The target was the vigilin-like protein of Euteleostomi, with this sequence: ENERTKDLIVEQRFHRTIIGQKGEKIKEVRDKFPEVIINFPDPSQKSDIVQLRGPKNEVEKCAKFLQKIIADLIENSFSLSVPIFKQFHKNIIGKGGANIKKVRL

The starting antibody Fv, numbered sequentially along each chain, was: VH: EVQLQESGTELVKPGASVKISCKASGYVSPNAVIHWVKQRPEQGLEWIGYIDLSDGETKYNEKFKVKATLTADQSSSTAYMQLNSLTSEDSAVYFCKRLEKDKPGEAYWGQGTTLTVSS VL: DIELTQSPSSLSASLGGKVTITCKASQDLEDDVGWYQHKPGKGPRLLIHYAALLLPGIPSRFRGSGSGRDYSFSISNLEGGDIATYYCLQHYDGITFGGGTKLEIK

Computed backbone of the complex, before any changes:
Amino acid sequence: ENERTKDLIVEQRFHRTIIGQKGEKIKEVRDKFPEVIINFPDPSQKSDIVQLRGPKNEVEKCAKFLQKIIADLIENSFSLSVPIFKQFHKNIIGKGGANIKKVRL
Amino acid sequence: EVQLQESGTELVKPGASVKISCKASGYVSPNAVIHWVKQRPEQGLEWIGYIDLSDGETKYNEKFKVKATLTADQSSSTAYMQLNSLTSEDSAVYFCKRLEKDKPGEAYWGQGTTLTVSS
Amino acid sequence: DIELTQSPSSLSASLGGKVTITCKASQDLEDDVGWYQHKPGKGPRLLIHYAALLLPGIPSRFRGSGSGRDYSFSISNLEGGDIATYYCLQHYDGITFGGGTKLEIK
């Protein structure tokens, strides 16, 4: 009766990570929201849409939960690149700071 | 509803080229991916490649990288596959599959193009 | 190139029964395996992707399992509408189909 369909924008590159090996990660989400159907697109579709279907309130809760996971994935993907760049930058300038002290030695 | 119409039956000579079309009708989205699949009776299905209509990106099965060229004309909602240097091994039924990236779970298949390469 | 060895090539089973089809890969696929149903006169239909996830609208009597190089697909409570050729496929790098399994129901 109060069923809702909601489309989440999730870049396809993150679908695998949300699903997890053997579906173990998505199973945790489904266990938390057992009335919500979470449908991932056909991989060959190259779609950035994950569809939620179920009771209105549960769909909204599940969407917010997934959106936090997606936000963390985007941040961690960006942060992994940024820490590597920062570590490389530290090795040139930060080690340059330490190396500058050693060079004066 | 979207319907795909492929080229009809093609009879061609060895060494020639053929261009198979896959035209979408109905209300179509330019944000789609077209896959091409080859079917021979005793060999089952082989994936040829795809073309992404949104940006023209293509990807090919290595076995078909020289044999096939995938293109598209968005103004006519038509995808094309050109097959070159035809031999009898290219005789098969060729299917296009359209997947609209904004409609998860929706897939449309052409009716198949029967290609016969004979002298 | 990734190779898939699908077994058996044909099956015969009774209405209401259960069948199992296997698919062995030449390398670890990390669960990037799907299962297609192909009926005469219709386009192929993807039933399962990511080894075990049903696509929307696919009945739960279709099941996928496995990991690494070894995957399986089963159909329970067989119906006449299940007469088809079934293909495993990998979606790890491009697409490769298995050789197919023709299912007949007595």

Every structure and outcome described here was computed, and none was measured.

## Variant 1

Heavy-chain L99→R replaced a leucine resting against target S44 and Q45, and light-chain D31→E lengthened an aspartate hydrogen-bonded to the backbone of target K22. Predicted affinity fell sharply from the starting baseline. No reliable binding geometry emerged, though arginine may have been too long for the site.

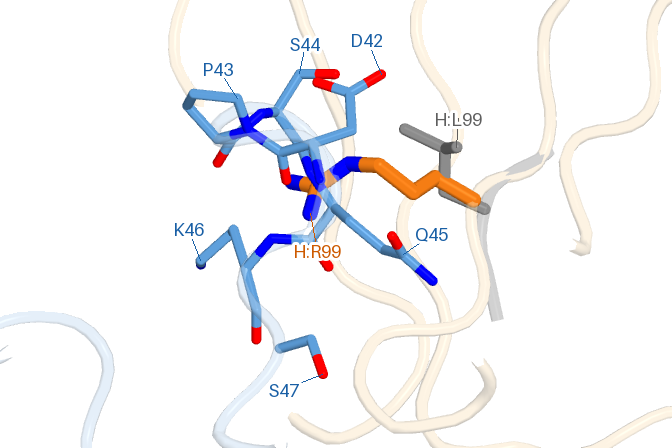
Heavy-chain L99→R near target S44 and Q45, with the old side chain gray, the new one orange and target residues blue. Only one of the repeated predictions is pictured each time, with dashes for its possible hydrogen bonds; the text counts only contacts that most of the models share.

## Variant 2

Heavy-chain D52→E/K101→L altered two partners of target K46: D52 formed a salt bridge with it, while K101 lay alongside, its backbone bonded to target S47. The pair was predicted to diminish binding greatly. The complex became uncertain, perhaps because the lysine's surroundings needed precise spacing as well as negative charge.

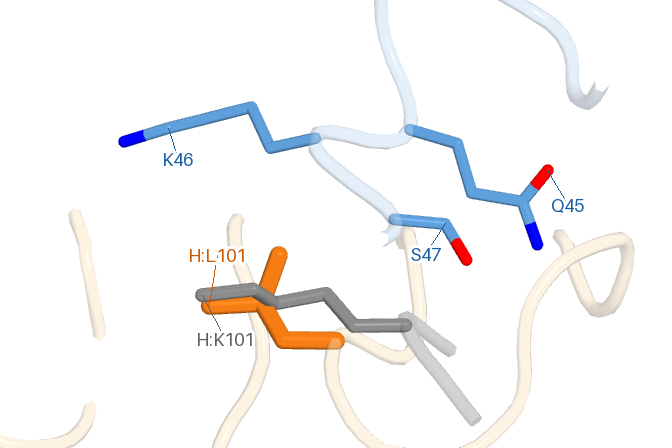
Heavy-chain K101→L beside target Q45, K46 and S47.

## Variant 3

Light-chain E30→Q/Y50→S changed a glutamate whose backbone bonded to target R16 and a tyrosine touching target R16, I19 and P43. Predicted affinity fell. The new contacts were unclear, but serine probably could not cover the surface that the ring had.

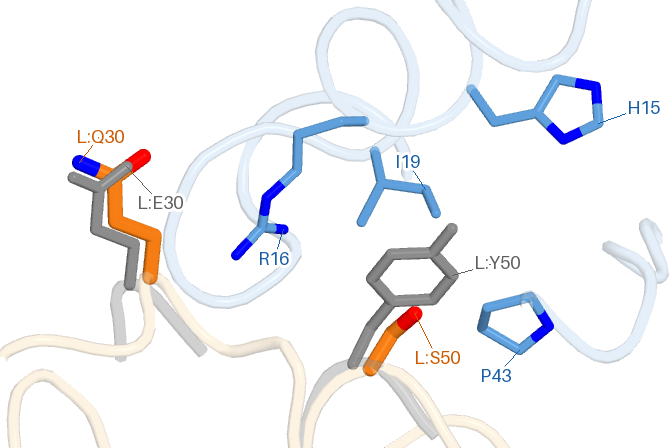
Light-chain E30→Q/Y50→S with target R16, I19 and P43.

## Variant 4

In light-chain A52→V/L55→K, the alanine had no lasting target contact and the leucine only grazed target D42. Predicted affinity rose, making this the baseline.

The valine met target K22, and the lysine hydrogen-bonded to target N39 and the F40 backbone. Light-chain P56 reached target I37, while light-chain H49 lost its bond to the target P41 backbone. Engaging nearly idle positions likely helped, though neither change was tested alone.

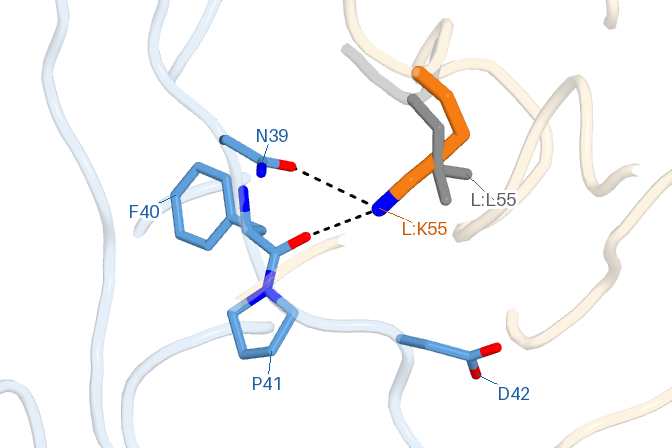
Light-chain L55→K near target N39, F40 and D42.

## Variant 5

Heavy-chain V33→L/Y50→D/K101→Y replaced three side chains lying against target K46. The combination was expected to hurt badly. No dependable arrangement was found, possibly because the pocket around that lysine had lost its shape.

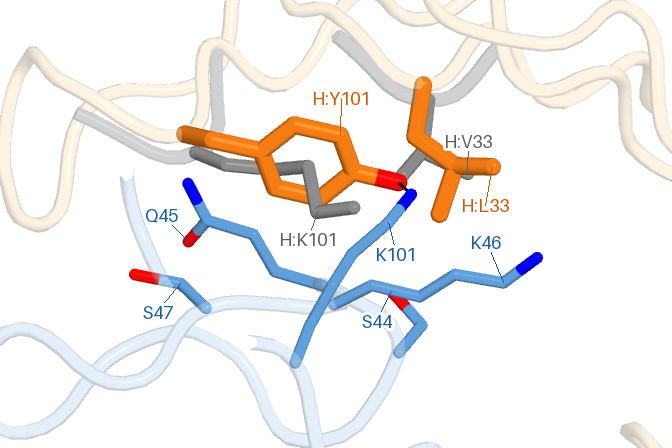
Heavy-chain V33→L/K101→Y with target Q45, K46 and S47.

## Variant 6

Heavy-chain S54→R/K101→Y came with light-chain Y50→S. The original serine had no steady partner, the lysine touched target K46 and S47, and the tyrosine covered target I19 and P43. Predicted affinity fell steeply, and the geometry was unresolved. Two of these changes had appeared in earlier setbacks, casting suspicion on both.

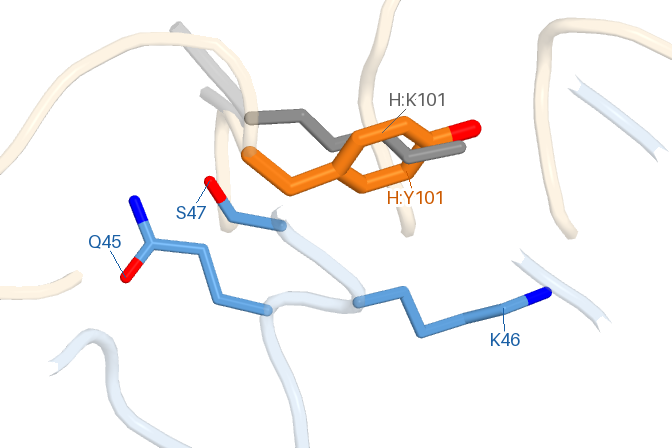
Heavy-chain K101→Y beside target Q45, K46 and S47.

## Variant 7

Heavy-chain V33→S/Y50→Q altered side chains flanking target K46, while light-chain E30→W replaced an acid now salt-bridged to target R16. This was predicted to diminish binding severely. The antibody could not be placed reliably, plausibly because nonpolar contact and a charge pair disappeared together.

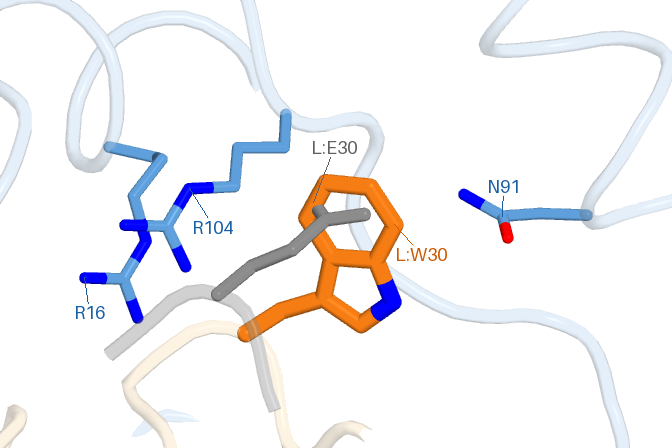
Light-chain E30→W with target R16, N91 and R104.

## Variant 8

Heavy-chain L99→E/G105→N changed the leucine against target S44 and Q45 and a glycine whose backbone bonded to Q45. The pair was predicted to boost binding and joined the baseline.

Glutamate kept the leucine's contacts and added a hydrogen bond to target S44, which may have outweighed repulsion from nearby target D42. Asparagine preserved the backbone bond. Light-chain H49 gained a hydrogen bond to target D42, and light-chain K55 traded its earlier bonds for a salt bridge to it. Light-chain P56 left target I37.

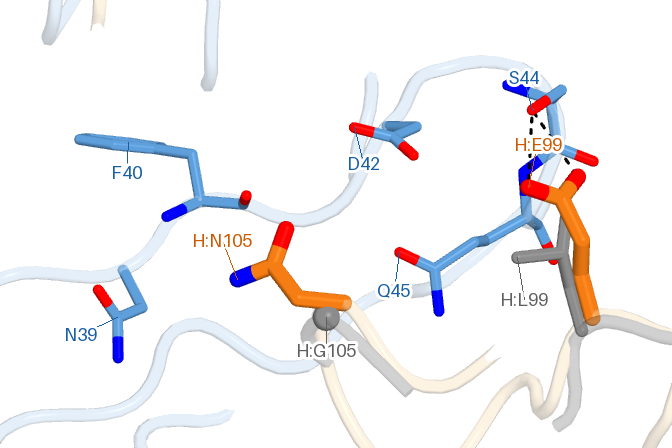
Heavy-chain L99→E/G105→N among target D42, S44 and Q45.

## Variant 9

Heavy-chain E57→Q/E99→T neutralized two acids, the first salt-bridged to target K46 and the second hydrogen-bonded to target S44. Predicted affinity fell a long way. Glutamine only brushed the lysine, while threonine bonded to the target S44 backbone and the contacts around target D42 rearranged. Losing the bridge to K46 was a plausible cause.

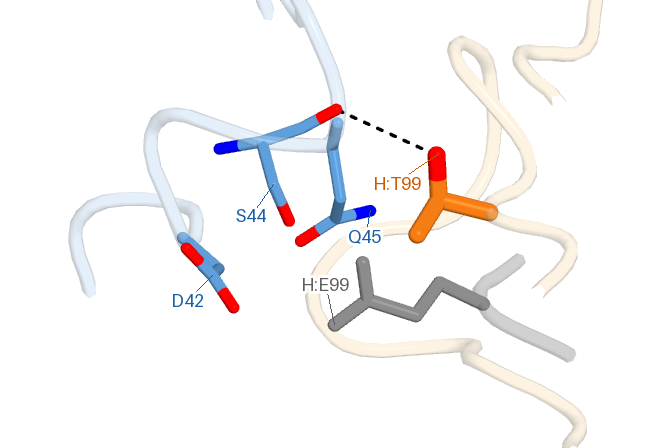
Heavy-chain E99→T near target D42, S44 and Q45.

## Variant 10

Heavy-chain V33→E and light-chain Y50→I/P56→N replaced a valine against target K46, a tyrosine over target I19 and P43, and a proline against target N39. Together they were expected to hurt greatly. With no trustworthy structure, lost nonpolar contact was only a possible explanation.

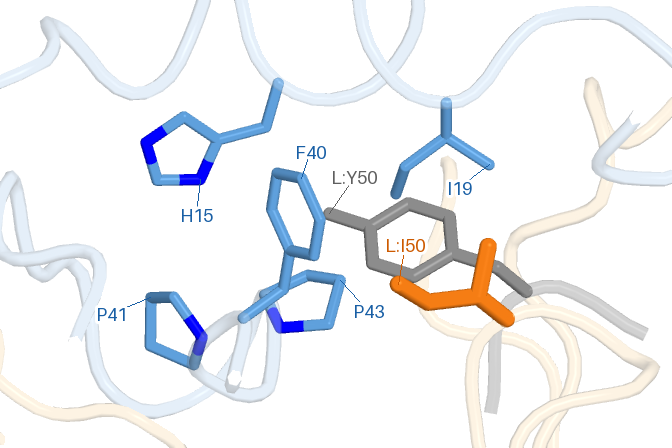
Light-chain Y50→I near target I19, F40 and P43.

## Variant 11

Heavy-chain E100→T accompanied light-chain D32→R/P56→L. The old residues made, respectively, a backbone bond to target Q45, a salt bridge to target R16 and contact with target N39. Predicted affinity fell heavily. No clear binding mode remained, and placing arginine opposite arginine probably turned attraction into repulsion.

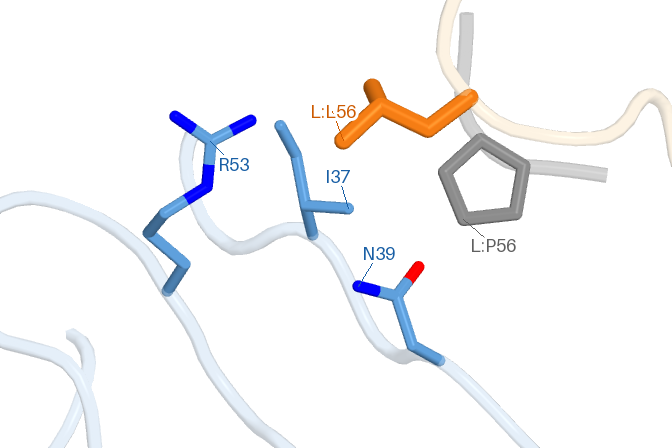
Light-chain P56→L beside target I37 and N39.

## Variant 12

Heavy-chain P104→V/N105→G replaced a proline touching target P41 and I49 and an asparagine whose backbone bonded to target Q45. Predicted affinity held about level, and the baseline stayed.

Valine additionally reached target N39, F40 and Q51, and glycine kept the bond, which needed no side chain. Heavy-chain Y50 gained a hydrogen bond to target K46. Greater loop flexibility may have offset the added contacts.

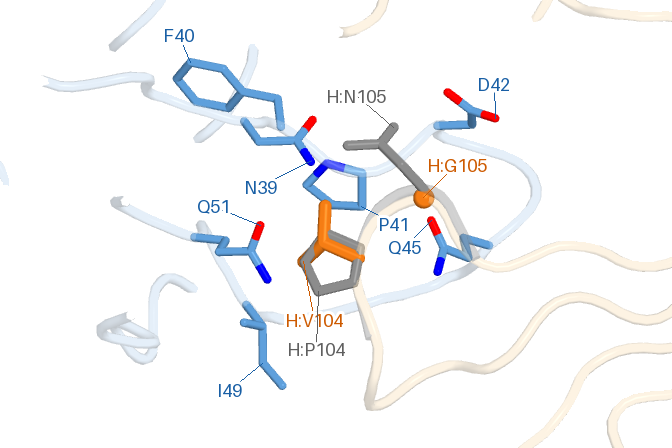
Heavy-chain P104→V/N105→G with target N39, P41, Q45 and I49.

## Variant 13

Heavy-chain Y50→W enlarged a ring against target K46, and light-chain D31→L replaced the aspartate bonded to the target K22 backbone. The changes were predicted to diminish binding markedly.

Tryptophan still met target K46, but the positive charge of heavy-chain K101 now lay close to it. Leucine touched target Q21 and could not supply the old hydrogen bond. Either effect could have contributed.

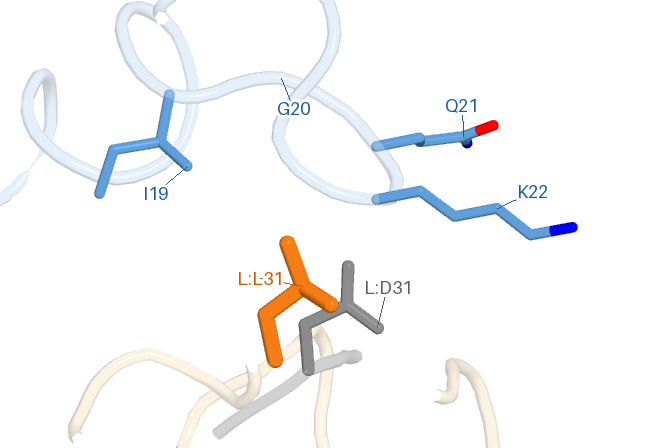
Light-chain D31→L near target Q21 and K22.

## Variant 14

Heavy-chain E106→D and light-chain I95→F changed residues that only skimmed target Q45 and S44, respectively. Predicted affinity was essentially unchanged, so neither was kept.

Phenylalanine settled against target P43 and S44, while aspartate had no steady partner. Gains may have been cancelled by lost hydrogen bonds, including that from heavy-chain N105 to target Q45.

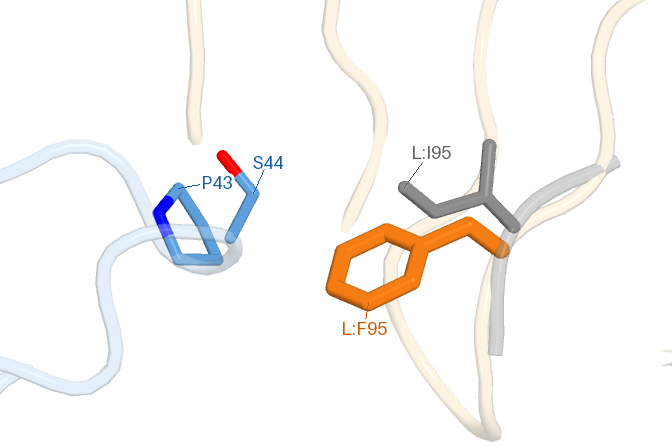
Light-chain I95→F beside target P43 and S44.

## Variant 15

Heavy-chain Y50→K joined light-chain L53→R/Y92→F, at positions that touched target K46, I19 and, faintly, R104, respectively. This set was expected to hurt severely. The modelled complex was unreliable, but positive charges beside a lysine and a nonpolar isoleucine were likely poor matches.

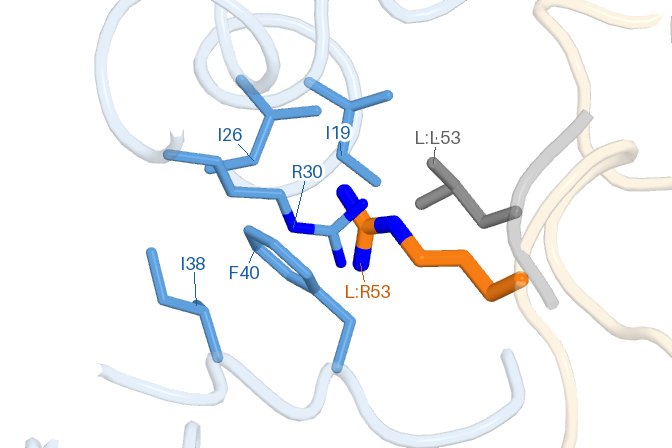
Light-chain L53→R near target I19, R30 and F40.

## Variant 16

Heavy-chain E57→V and light-chain E30→D/L53→A altered salt-bridge partners of target K46 and R16, plus the leucine against target I19. Predicted affinity fell far below the baseline. The new contacts were uncertain, though losing one charge and shortening the other side chains could have loosened all three sites.

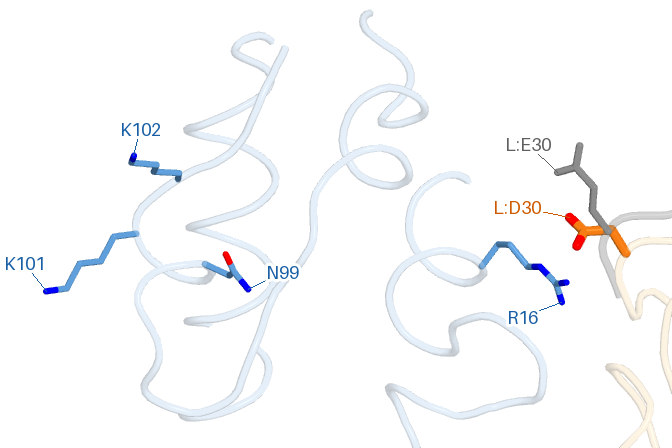
Light-chain E30→D with target R16, N99, K101 and K102.

## Variant 17

Heavy-chain E100→D came with light-chain K55→L/H91→N. The glutamate's backbone had bonded to target Q45, the lysine had paired with target D42, and the histidine had touched target P43. The trio was predicted to boost binding and became the baseline.

Aspartate and asparagine preserved their positions' contacts, while leucine gave up the salt bridge. Elsewhere, the heavy-chain P104 backbone bonded to target N39, and heavy-chain N105 bonded to the backbone of target F40 and D42. A closer fit of this loop may explain the gain, which could not be assigned to one change.

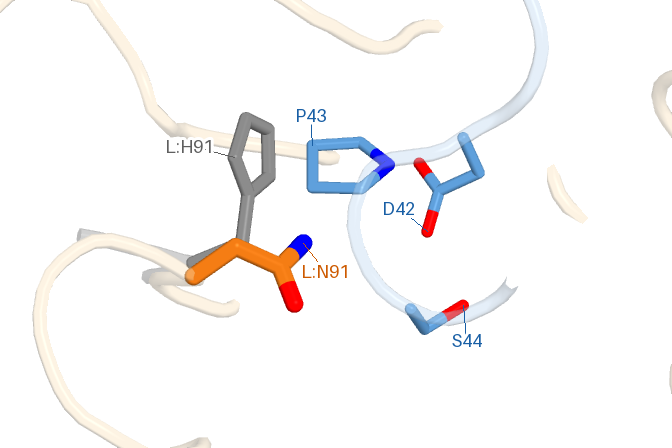
Light-chain H91→N near target D42, P43 and S44.

## The resulting design

Variant 17 was the best overall, with predicted affinity far above the start. It carried heavy-chain L99→E/E100→D/G105→N and light-chain A52→V/H91→N, with light-chain position 55 back at leucine.

Its sequence was: VH: EVQLQESGTELVKPGASVKISCKASGYVSPNAVIHWVKQRPEQGLEWIGYIDLSDGETKYNEKFKVKATLTADQSSSTAYMQLNSLTSEDSAVYFCKREDKDKPNEAYWGQGTTLTVSS VL: DIELTQSPSSLSASLGGKVTITCKASQDLEDDVGWYQHKPGKGPRLLIHYAVLLLPGIPSRFRGSGSGRDYSFSISNLEGGDIATYYCLQNYDGITFGGGTKLEIK

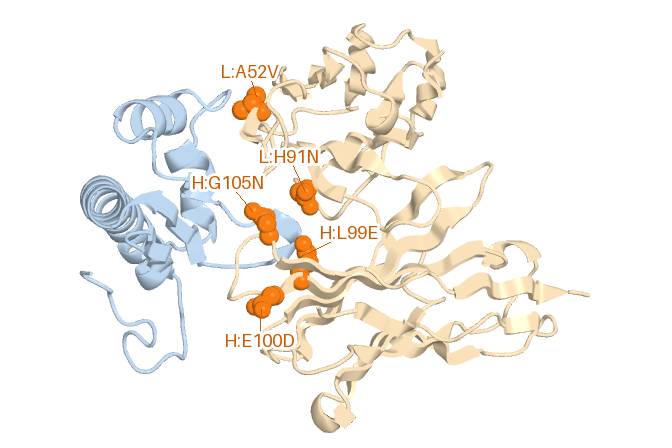
The final complex, with the target pale blue, the antibody pale orange and side chains that differ from the start as orange spheres.

## What the predictions favored

The predictions favored enclosing target K46 with the acids of heavy-chain D52 and E57 and the nonpolar surfaces of heavy-chain V33, Y50 and K101. They also favored acidic light-chain E30 and D32 facing target R16, light-chain D31 bonding to the target K22 backbone, and aromatic Y50 and aliphatic L53 of the light chain covering target I19.

Room for predicted improvement lay around target N39 to Q45, where the best design used hydrogen-bonding side chains at heavy-chain 99 and 105, and possibly in a small nonpolar residue at light-chain 52 beside target K22. Extra contact alone did not ensure a gain.

Because changes always came in groups, these individual preferences remained inferences. Overall, the predictions argued against reshaping the pocket for target K46, removing acids or adding positive charge near target K46 and R16, and shrinking the cover over target I19 and P43.